The target was a PadR family transcriptional regulator from Bacillota, or possibly one domain of it: MHRSGRIIELSLLTLLRKDDGYGYKLANDLIMYNLIDKSVNIGVIYRALRNLENKGFINSYWEDNDNGPNKRIYRINEKGVIEINHMLELLKERRKHIDTIINLNSNLED

The starting binder was a nanobody, numbered sequentially along its chain: QVQLQESGGGLVQAGGSLRLSCAASGNTDGIFDMGWYRQAPGKEREFVAAIYDNGNTKYADSVKGRFTISRDNAKNTVYLQMNSLKPEDTAVYYCASLEPYYWGQGTQVTVSS

The predicted pose of the binder on its target:
Amino acid sequence: MHRSGRIIELSLLTLLRKDDGYGYKLANDLIMYNLIDKSVNIGVIYRALRNLENKGFINSYWEDNDNGPNKRIYRINEKGVIEINHMLELLKERRKHIDTIINLNSNLED
Amino acid sequence: QVQLQESGGGLVQAGGSLRLSCAASGNTDGIFDMGWYRQAPGKEREFVAAIYDNGNTKYADSVKGRFTISRDNAKNTVYLQMNSLKPEDTAVYYCASLEPYYWGQGTQVTVSS
């Protein structure tokens, strides 16, 4: 899995932990929180949602719509919440390594 | 990038049948739910039918019992079987991915009385 793809997946799980959501709403929320760049193709977001569903971390259900197709809504499940905790620990470890590099460079300035 | 290409449109007499096809190509990984819309001249595009990745379907009231949507995932193709056609079914028919939304270029269906 591409490294940015894993950050997108964690971000989607985090948003879904707060509330169920439609794909376009989730994509907009990712932009609003500065978790992805505006330029990211919407297809990338939907592929991430499919991957999360295939891995068993989220489910989808349909909301009735009288004037068109039913809307697909995504919902995180218990396995997805456990996966958030796992991914957060990995991310915290990376943050420590990044902080070490930044601090080493700060000690070298003037 | 996704391309949707419709085929099977044409001229048919009222009471007749047509089968429309929509072939999807390109980066289709994130496409799960598909549908058909139609647009008569001077009118807004309207929903006709949808098929979801769980196999469920939905139809506009105006076509229930006459139209059937189906899909062949091995061919990345969605079909619309249109039976008992009426002049009111005359329109350009568009294939669509539902989320994310991608649109085909449309195929003309003309039903003569």

The site on the target spanned helices, strands and a loop. The helices presented aromatic side chains such as Tyr24 and Tyr46, along with the positively charged Arg47 and Arg50. The strands supplied Trp62, Arg72 and Tyr74, and the loop ran through Asn65, Gly68, Pro69 and Asn70.

In the starting design, the nanobody's CDR1 faced the arginines, CDR2 reached across the strands to the loop, and CDR3 lay against the target's Ile42, Tyr46 and Pro69. Each step was compared with the baseline, meaning the best design up to that point. All the structures and binding outcomes here came from computer prediction, and none was measured.

## Step 1: Gly30 to Ile

Changing Gly30 to Ile in CDR1 gave a variant that was expected to bind more tightly than the starting design. Glycine has no side chain and had only grazed the target's Tyr46 and Arg47, whereas isoleucine settled against both. An aromatic ring and the hydrocarbon stem of an arginine make good partners for a greasy side chain, which probably explains the gain.

Elsewhere, the binder's Asp29 formed a salt bridge with the target's Arg47, and its Asp33 picked up a hydrogen bond and close contact with the target's Trp62. The binder's Lys58 lost some contact with the target loop. Ile30 joined the baseline.

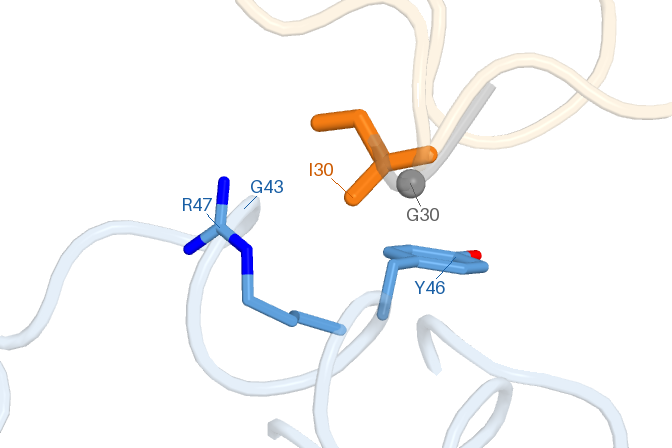
Gly30 to Ile beside the target's Gly43, Tyr46 and Arg47, with the old residue in gray, the new one in orange and target residues in blue. Only one of the repeated predictions is pictured each time, with dashes for its possible hydrogen bonds; a bond that most other predictions lack is treated as absent in the text.

## Step 2: Phe32 to Leu, Asp53 to Ile and Tyr102 to Phe

Introduced together, Phe32 to Leu, Asp53 to Ile and Tyr102 to Phe loosened predicted binding. In CDR1, Leu32 still rested against the target's Arg50 and Arg72, as phenylalanine had. In CDR2, Ile53 gave up the aspartate's salt bridges to those arginines and leaned on the target's Trp62. In CDR3, Phe102 lost the tyrosine's faint contact with the target's Ile42. Removing a negative charge beside arginines was a plausible cause, but the mutations shared a single result. None was kept.

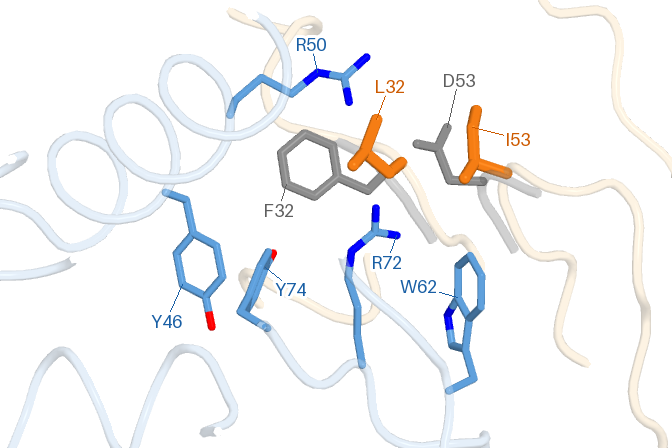
Phe32 to Leu and Asp53 to Ile, with the target's Tyr46, Arg50, Trp62, Arg72 and Tyr74.

## Step 3: Leu98 to Met

The prediction for Leu98 to Met, in CDR3, was a loss of binding. Both side chains lay against the target's Pro69. With methionine, the binder's framework Tyr37 also reached that proline, while its Asp33 lost close contact with the target's Trp62. These shifts did not clearly explain the result, though the more flexible methionine may have cost more to hold in place. Leu98 stayed.

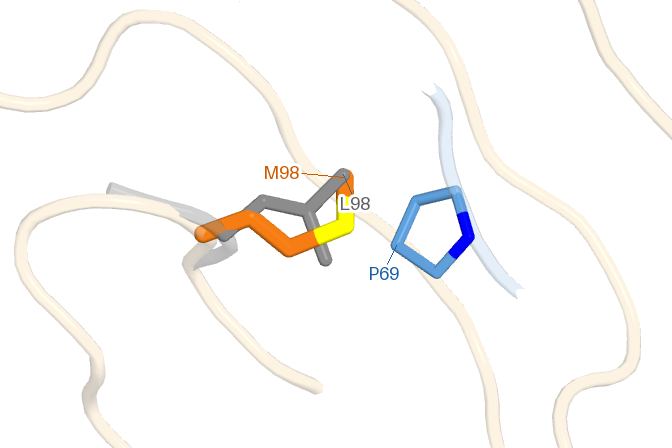
Leu98 to Met next to the target's Pro69.

## Step 4: Ile30 to Ser

The Ile30 to Ser variant was expected to bind more weakly than the baseline. Small, polar serine only skimmed the target's Gly43, Tyr46, Arg47 and Arg50, giving up the isoleucine's snug fit against Tyr46 and Arg47. The binder's Asp33 also eased away from the target's Trp62. Taken with the original glycine, this suggested that the position benefited from hydrophobic bulk, and Ile30 remained.

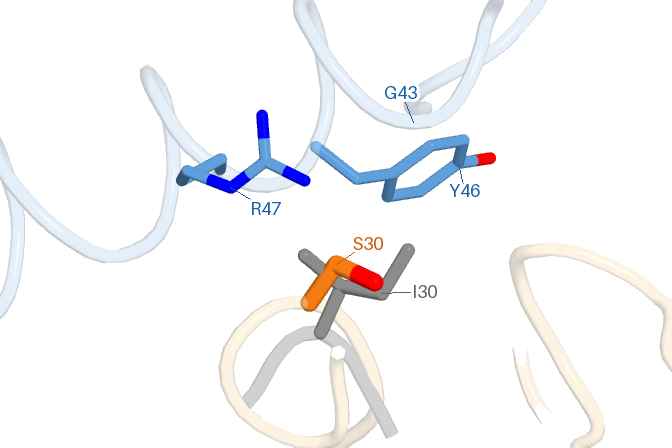
Ile30 to Ser, with the target's Gly43, Tyr46 and Arg47.

## Step 5: Tyr101 to Phe

Built into the baseline, the CDR3 mutation Tyr101 to Phe left predicted binding about the same. The binder's backbone at this position kept its hydrogen bond to the target's Tyr24, although the side chain no longer nestled against that residue. Neither that contact nor the tyrosine's hydroxyl seemed to have contributed much. The baseline was unchanged.

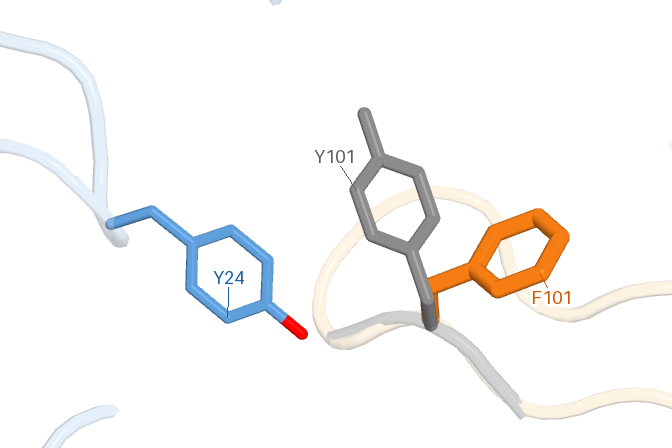
Tyr101 to Phe beside the target's Tyr24.

## Step 6: Asp33 to Leu

For Asp33 to Leu, in CDR1, the computed result was a large loss of binding. The aspartate had formed a salt bridge with the target's Arg72 while touching and hydrogen bonding to Trp62. Leucine is similar in size but can make neither polar interaction, and it lay against the target's Pro69 instead.

The disturbance spread. The binder's Phe32 and Asp53 lost their holds on the target's Arg50, and the binder's Asn54 left the target's Trp62. New hydrophobic contacts from the binder's Phe32 and Leu98 did not compensate. Asp33 appeared to anchor this part of the interface, and it was retained.

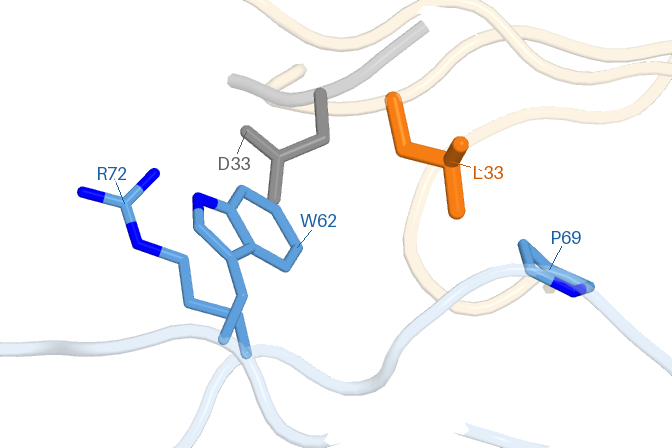
Asp33 to Leu among the target's Trp62, Pro69 and Arg72.

## Step 7: Tyr101 to His

With Tyr101 changed to His, the nanobody was expected to bind more tightly. Like tyrosine, histidine sat against the target's Tyr24 and kept the backbone hydrogen bond to it, so the contacts offered no explanation. Since phenylalanine had made little difference, the smaller, more polar ring may simply have suited this spot better than either larger one. His101 was carried forward.

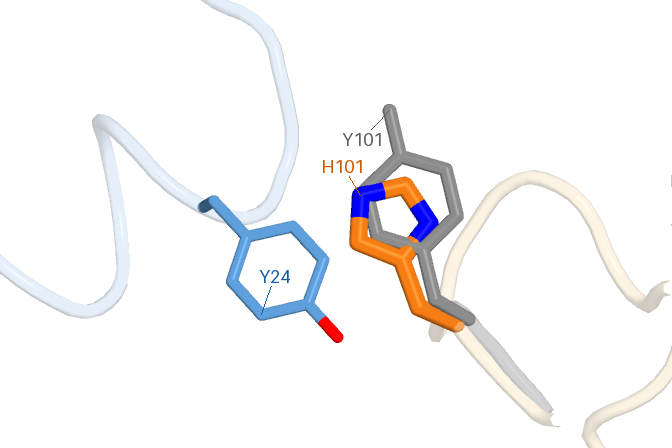
Tyr101 to His beside the target's Tyr24.

## Step 8: Pro100 to Val

Placed in the new baseline, Pro100 to Val in CDR3 weakened predicted binding. Valine kept the proline's contact with the target's Tyr46 and added a backbone hydrogen bond to Tyr24. Next door, however, the binder's Glu99 lost its side-chain hydrogen bonds to the target's Gly23 backbone and Tyr46, along with its contact with Tyr24. It gained a salt bridge to the target's Arg72 and a backbone bond to Tyr46. Proline restricts the backbone, so it may have been holding CDR3 in a favorable shape. Pro100 stayed.

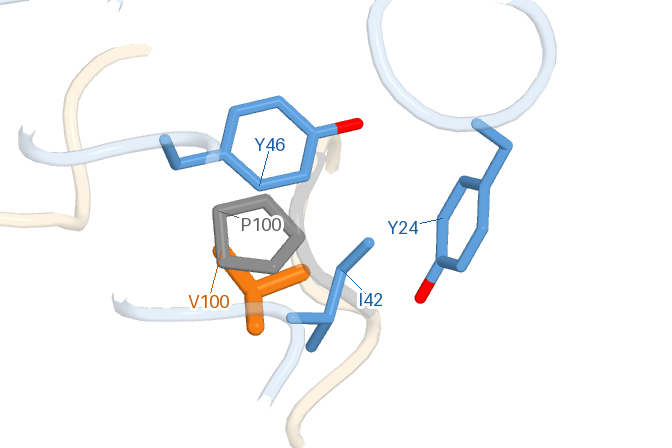
Pro100 to Val, with the target's Tyr24, Ile42 and Tyr46.

## Step 9: Asp53 to Asn

The prediction for the binder's Asp53 to Asn was a drop in binding. Asparagine has nearly the shape of aspartate but no charge, and the salt bridges to the target's Arg50 and Arg72 gave way to a hydrogen bond with Arg72. The binder's Asp33 also lost its interactions with the target's Trp62. In this baseline the charge at position 53 seemed to help, and the mutation was set aside.

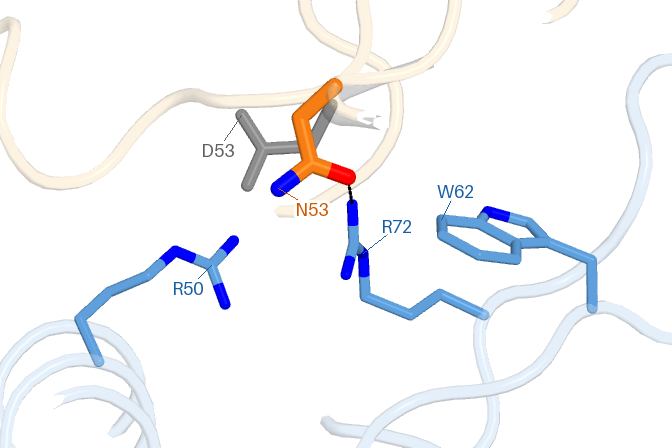
Asp53 to Asn near the target's Arg50, Trp62 and Arg72.

## Step 10: Phe32 to Asp

The Phe32 to Asp variant was expected to bind less tightly than the baseline. Phenylalanine had lain against the target's Tyr46, Arg50 and Arg72. Aspartate formed salt bridges with the arginines but lost Tyr46, and the binder's Glu99 let go of the target's Gly23 and Tyr24. A charged group must shed water to enter an interface, and the new bridges may not have repaid that cost along with the loss of a broad ring. Phe32 was kept.

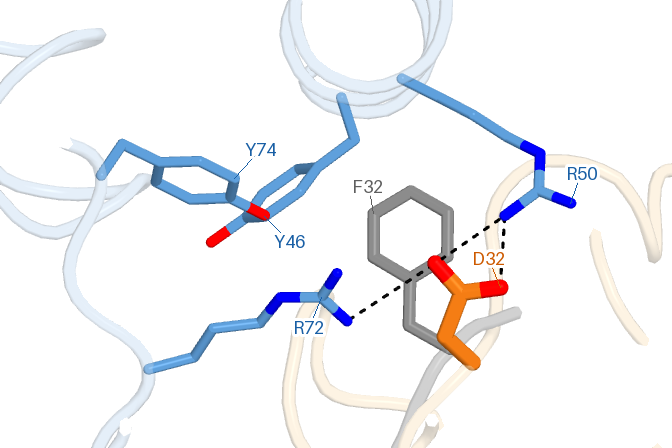
Phe32 to Asp among the target's Tyr46, Arg50, Arg72 and Tyr74.

## Step 11: Asp29 to Lys

Introducing Asp29 to Lys in CDR1 roughly preserved predicted binding. A salt bridge with the target's Arg47 was replaced by a positive charge close to that arginine, which would normally be unfavorable. Perhaps water screened the pair, or the long side chains had room to adjust. With nothing gained, Asp29 stayed.

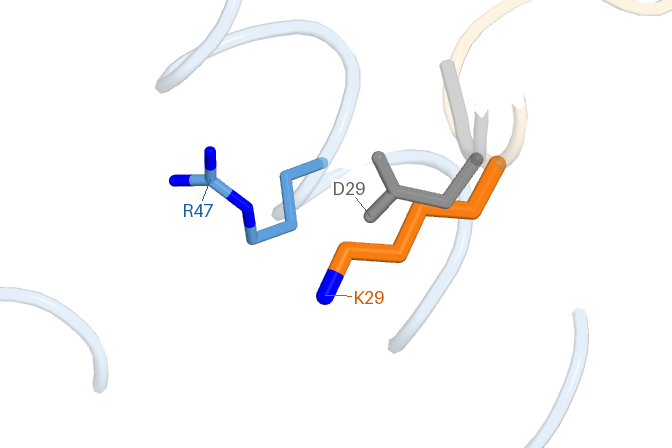
Asp29 to Lys beside the target's Arg47.

## Step 12: Pro100 to Met

For Pro100 to Met, the computed outcome was weaker binding. Methionine maintained contact with the target's Tyr46, but the binder's Ile30 lost its own contact there. As with valine, the binder's Glu99 left the target's Gly23 and Tyr24, this time touching Arg72 and hydrogen bonding to Tyr74. Such different replacements disturbing the same neighbor supported a shaping role for proline, which remained in the baseline.

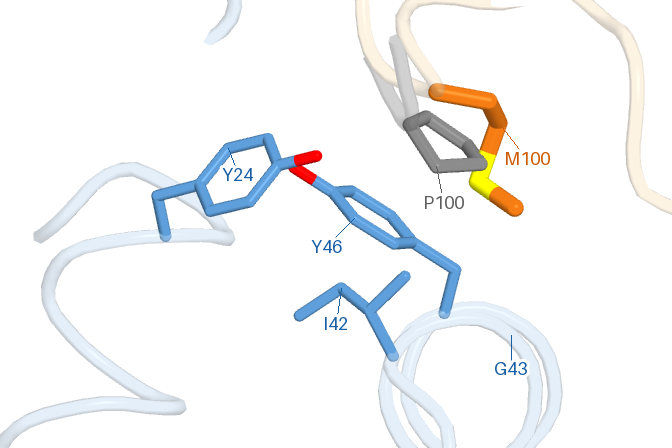
Pro100 to Met, with the target's Tyr24, Ile42, Gly43 and Tyr46.

## Step 13: Phe32 to Trp, Asp53 to Asn and Glu99 to Asp

A variant combining Phe32 to Trp, Asp53 to Asn and Glu99 to Asp was expected to bind more tightly than the baseline. The larger Trp32 stayed on the target's Arg50 but traded Tyr46 and Arg72 for the target's Glu53 and Asn54, farther along the helix. The binder's Asn53 again replaced salt bridges with a hydrogen bond to the target's Arg72.

In CDR3, the shorter Asp99 gave up the target's Gly23 and Tyr24, held on to Tyr46, and added a hydrogen bond to Tyr74 and a backbone bond to Arg50. The binder's Ile30 also gained a backbone bond to that arginine, and its Lys58 regained contact with the target's Pro69, though its Asp33 lost the hydrogen bond to Trp62.

Asn53 alone had lowered predicted binding, so either its partners outweighed it or it behaved differently alongside them. No single mutation could be credited, and all three entered the baseline.

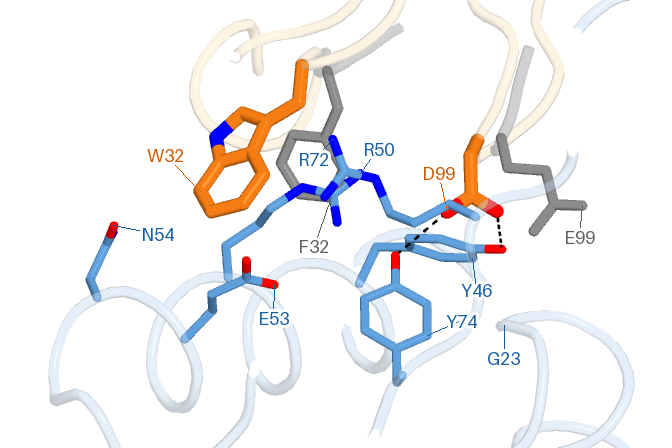
Glu99 to Asp and Phe32 to Trp, with the target's Gly23, Tyr46, Arg50, Glu53, Asn54, Arg72 and Tyr74.

## Step 14: Asn54 to Phe

Added to this baseline, the binder's Asn54 to Phe mutation in CDR2 loosened predicted binding. Asparagine had only brushed the target's Trp62, while phenylalanine sat firmly against it, and the binder's Lys58 gained contact with the target's Asn70. The contacts alone looked favorable and did not account for the loss. The binder kept Asn54.

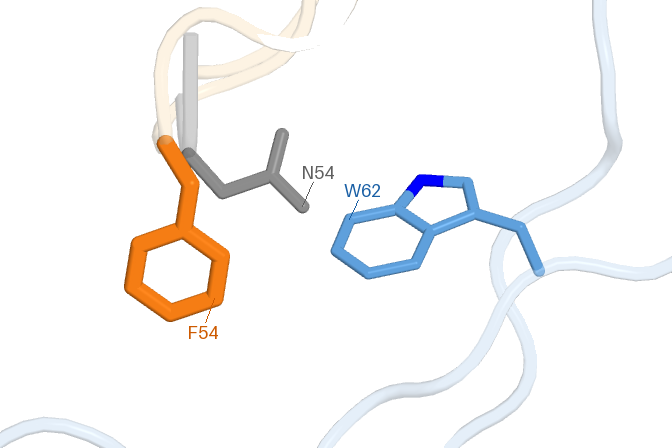
Asn54 to Phe next to the target's Trp62.

## Step 15: Asp29 to Glu

The prediction for Asp29 to Glu was essentially no change in binding. Glutamate, longer by one carbon, made the same salt bridge with the target's Arg47. Since lengthening the side chain and reversing its charge had both been tolerated, this bridge probably contributed little. Asp29 stayed in place.

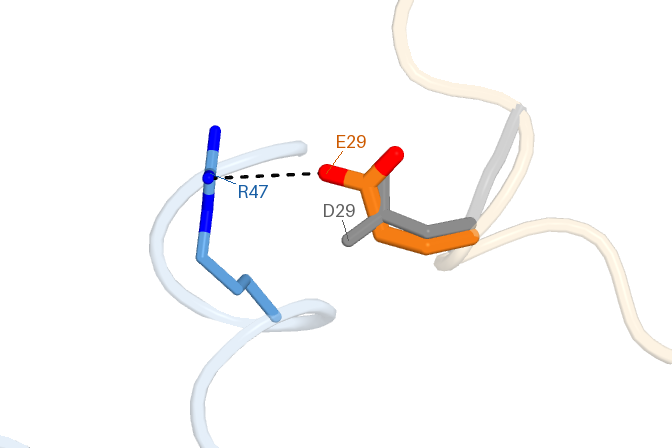
Asp29 to Glu beside the target's Arg47.

## Step 16: Asn53 to Gln, Pro100 to Ile and His101 to Gly

The variant carrying Asn53 to Gln, Pro100 to Ile and His101 to Gly was expected to bind more weakly than the baseline. Gln53 lost the hydrogen bond to the target's Arg72 and was left just grazing it. Gly101 made no lasting contact, abandoning the target's Tyr24, although Ile100 formed a backbone hydrogen bond to that residue while staying against Tyr46.

The binder's Ile30 shifted from the target's Tyr46 to Gly43, and its Asp99 switched a backbone bond from the target's Arg50 to Tyr46. The result fitted the earlier proline replacements, but any of the mutations could have contributed. None was adopted.

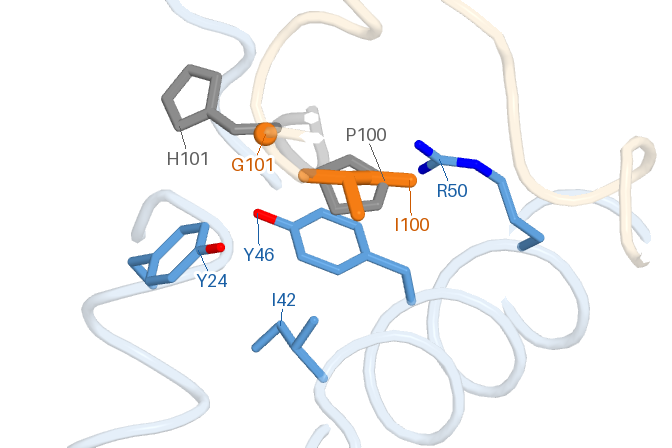
Pro100 to Ile and His101 to Gly, with the target's Tyr24, Ile42, Tyr46 and Arg50.

## The resulting design

The best design overall came from step 13: QVQLQESGGGLVQAGGSLRLSCAASGNTDIIWDMGWYRQAPGKEREFVAAIYNNGNTKYADSVKGRFTISRDNAKNTVYLQMNSLKPEDTAVYYCASLDPHYWGQGTQVTVSS

It carried Gly30 to Ile, Phe32 to Trp, Asp53 to Asn, Glu99 to Asp and Tyr101 to His. It was predicted to bind far better than the starting nanobody, and its interface was modelled with confidence.

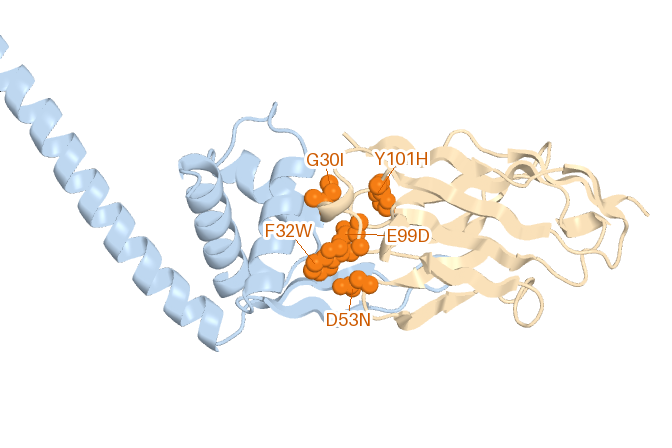
The whole final complex, with the target in pale blue, the binder in pale orange and side chains that differ from the start as orange spheres.

## What this target wants

The predictions favored an aspartate at binder position 33, paired with the target's Arg72, and a hydrophobic side chain such as isoleucine at 30, against the target's Tyr46 and Arg47. In CDR3 they preferred leucine at 98 on the target's Pro69, proline at 100 on Tyr46, and histidine at 101 beside Tyr24.

The binder's Trp32, Asn53 and Asp99 were favored as a set, placing a broad ring against the target's Arg50 and short polar groups by its Arg72, Tyr46 and Tyr74. The binder's Phe47, Tyr52 and Lys58 held the target loop in both the starting and final models but were never varied. Position 29 tolerated either charge.

The predictions argued most strongly against swapping the binder's Asp33 for a hydrophobic residue. They also discouraged shrinking Ile30, replacing Pro100, removing the charge at 53 on its own, and putting aspartate at 32 or phenylalanine at 54. On this arginine-rich, aromatic surface, an added salt bridge or ring contact was not enough by itself to improve predicted binding.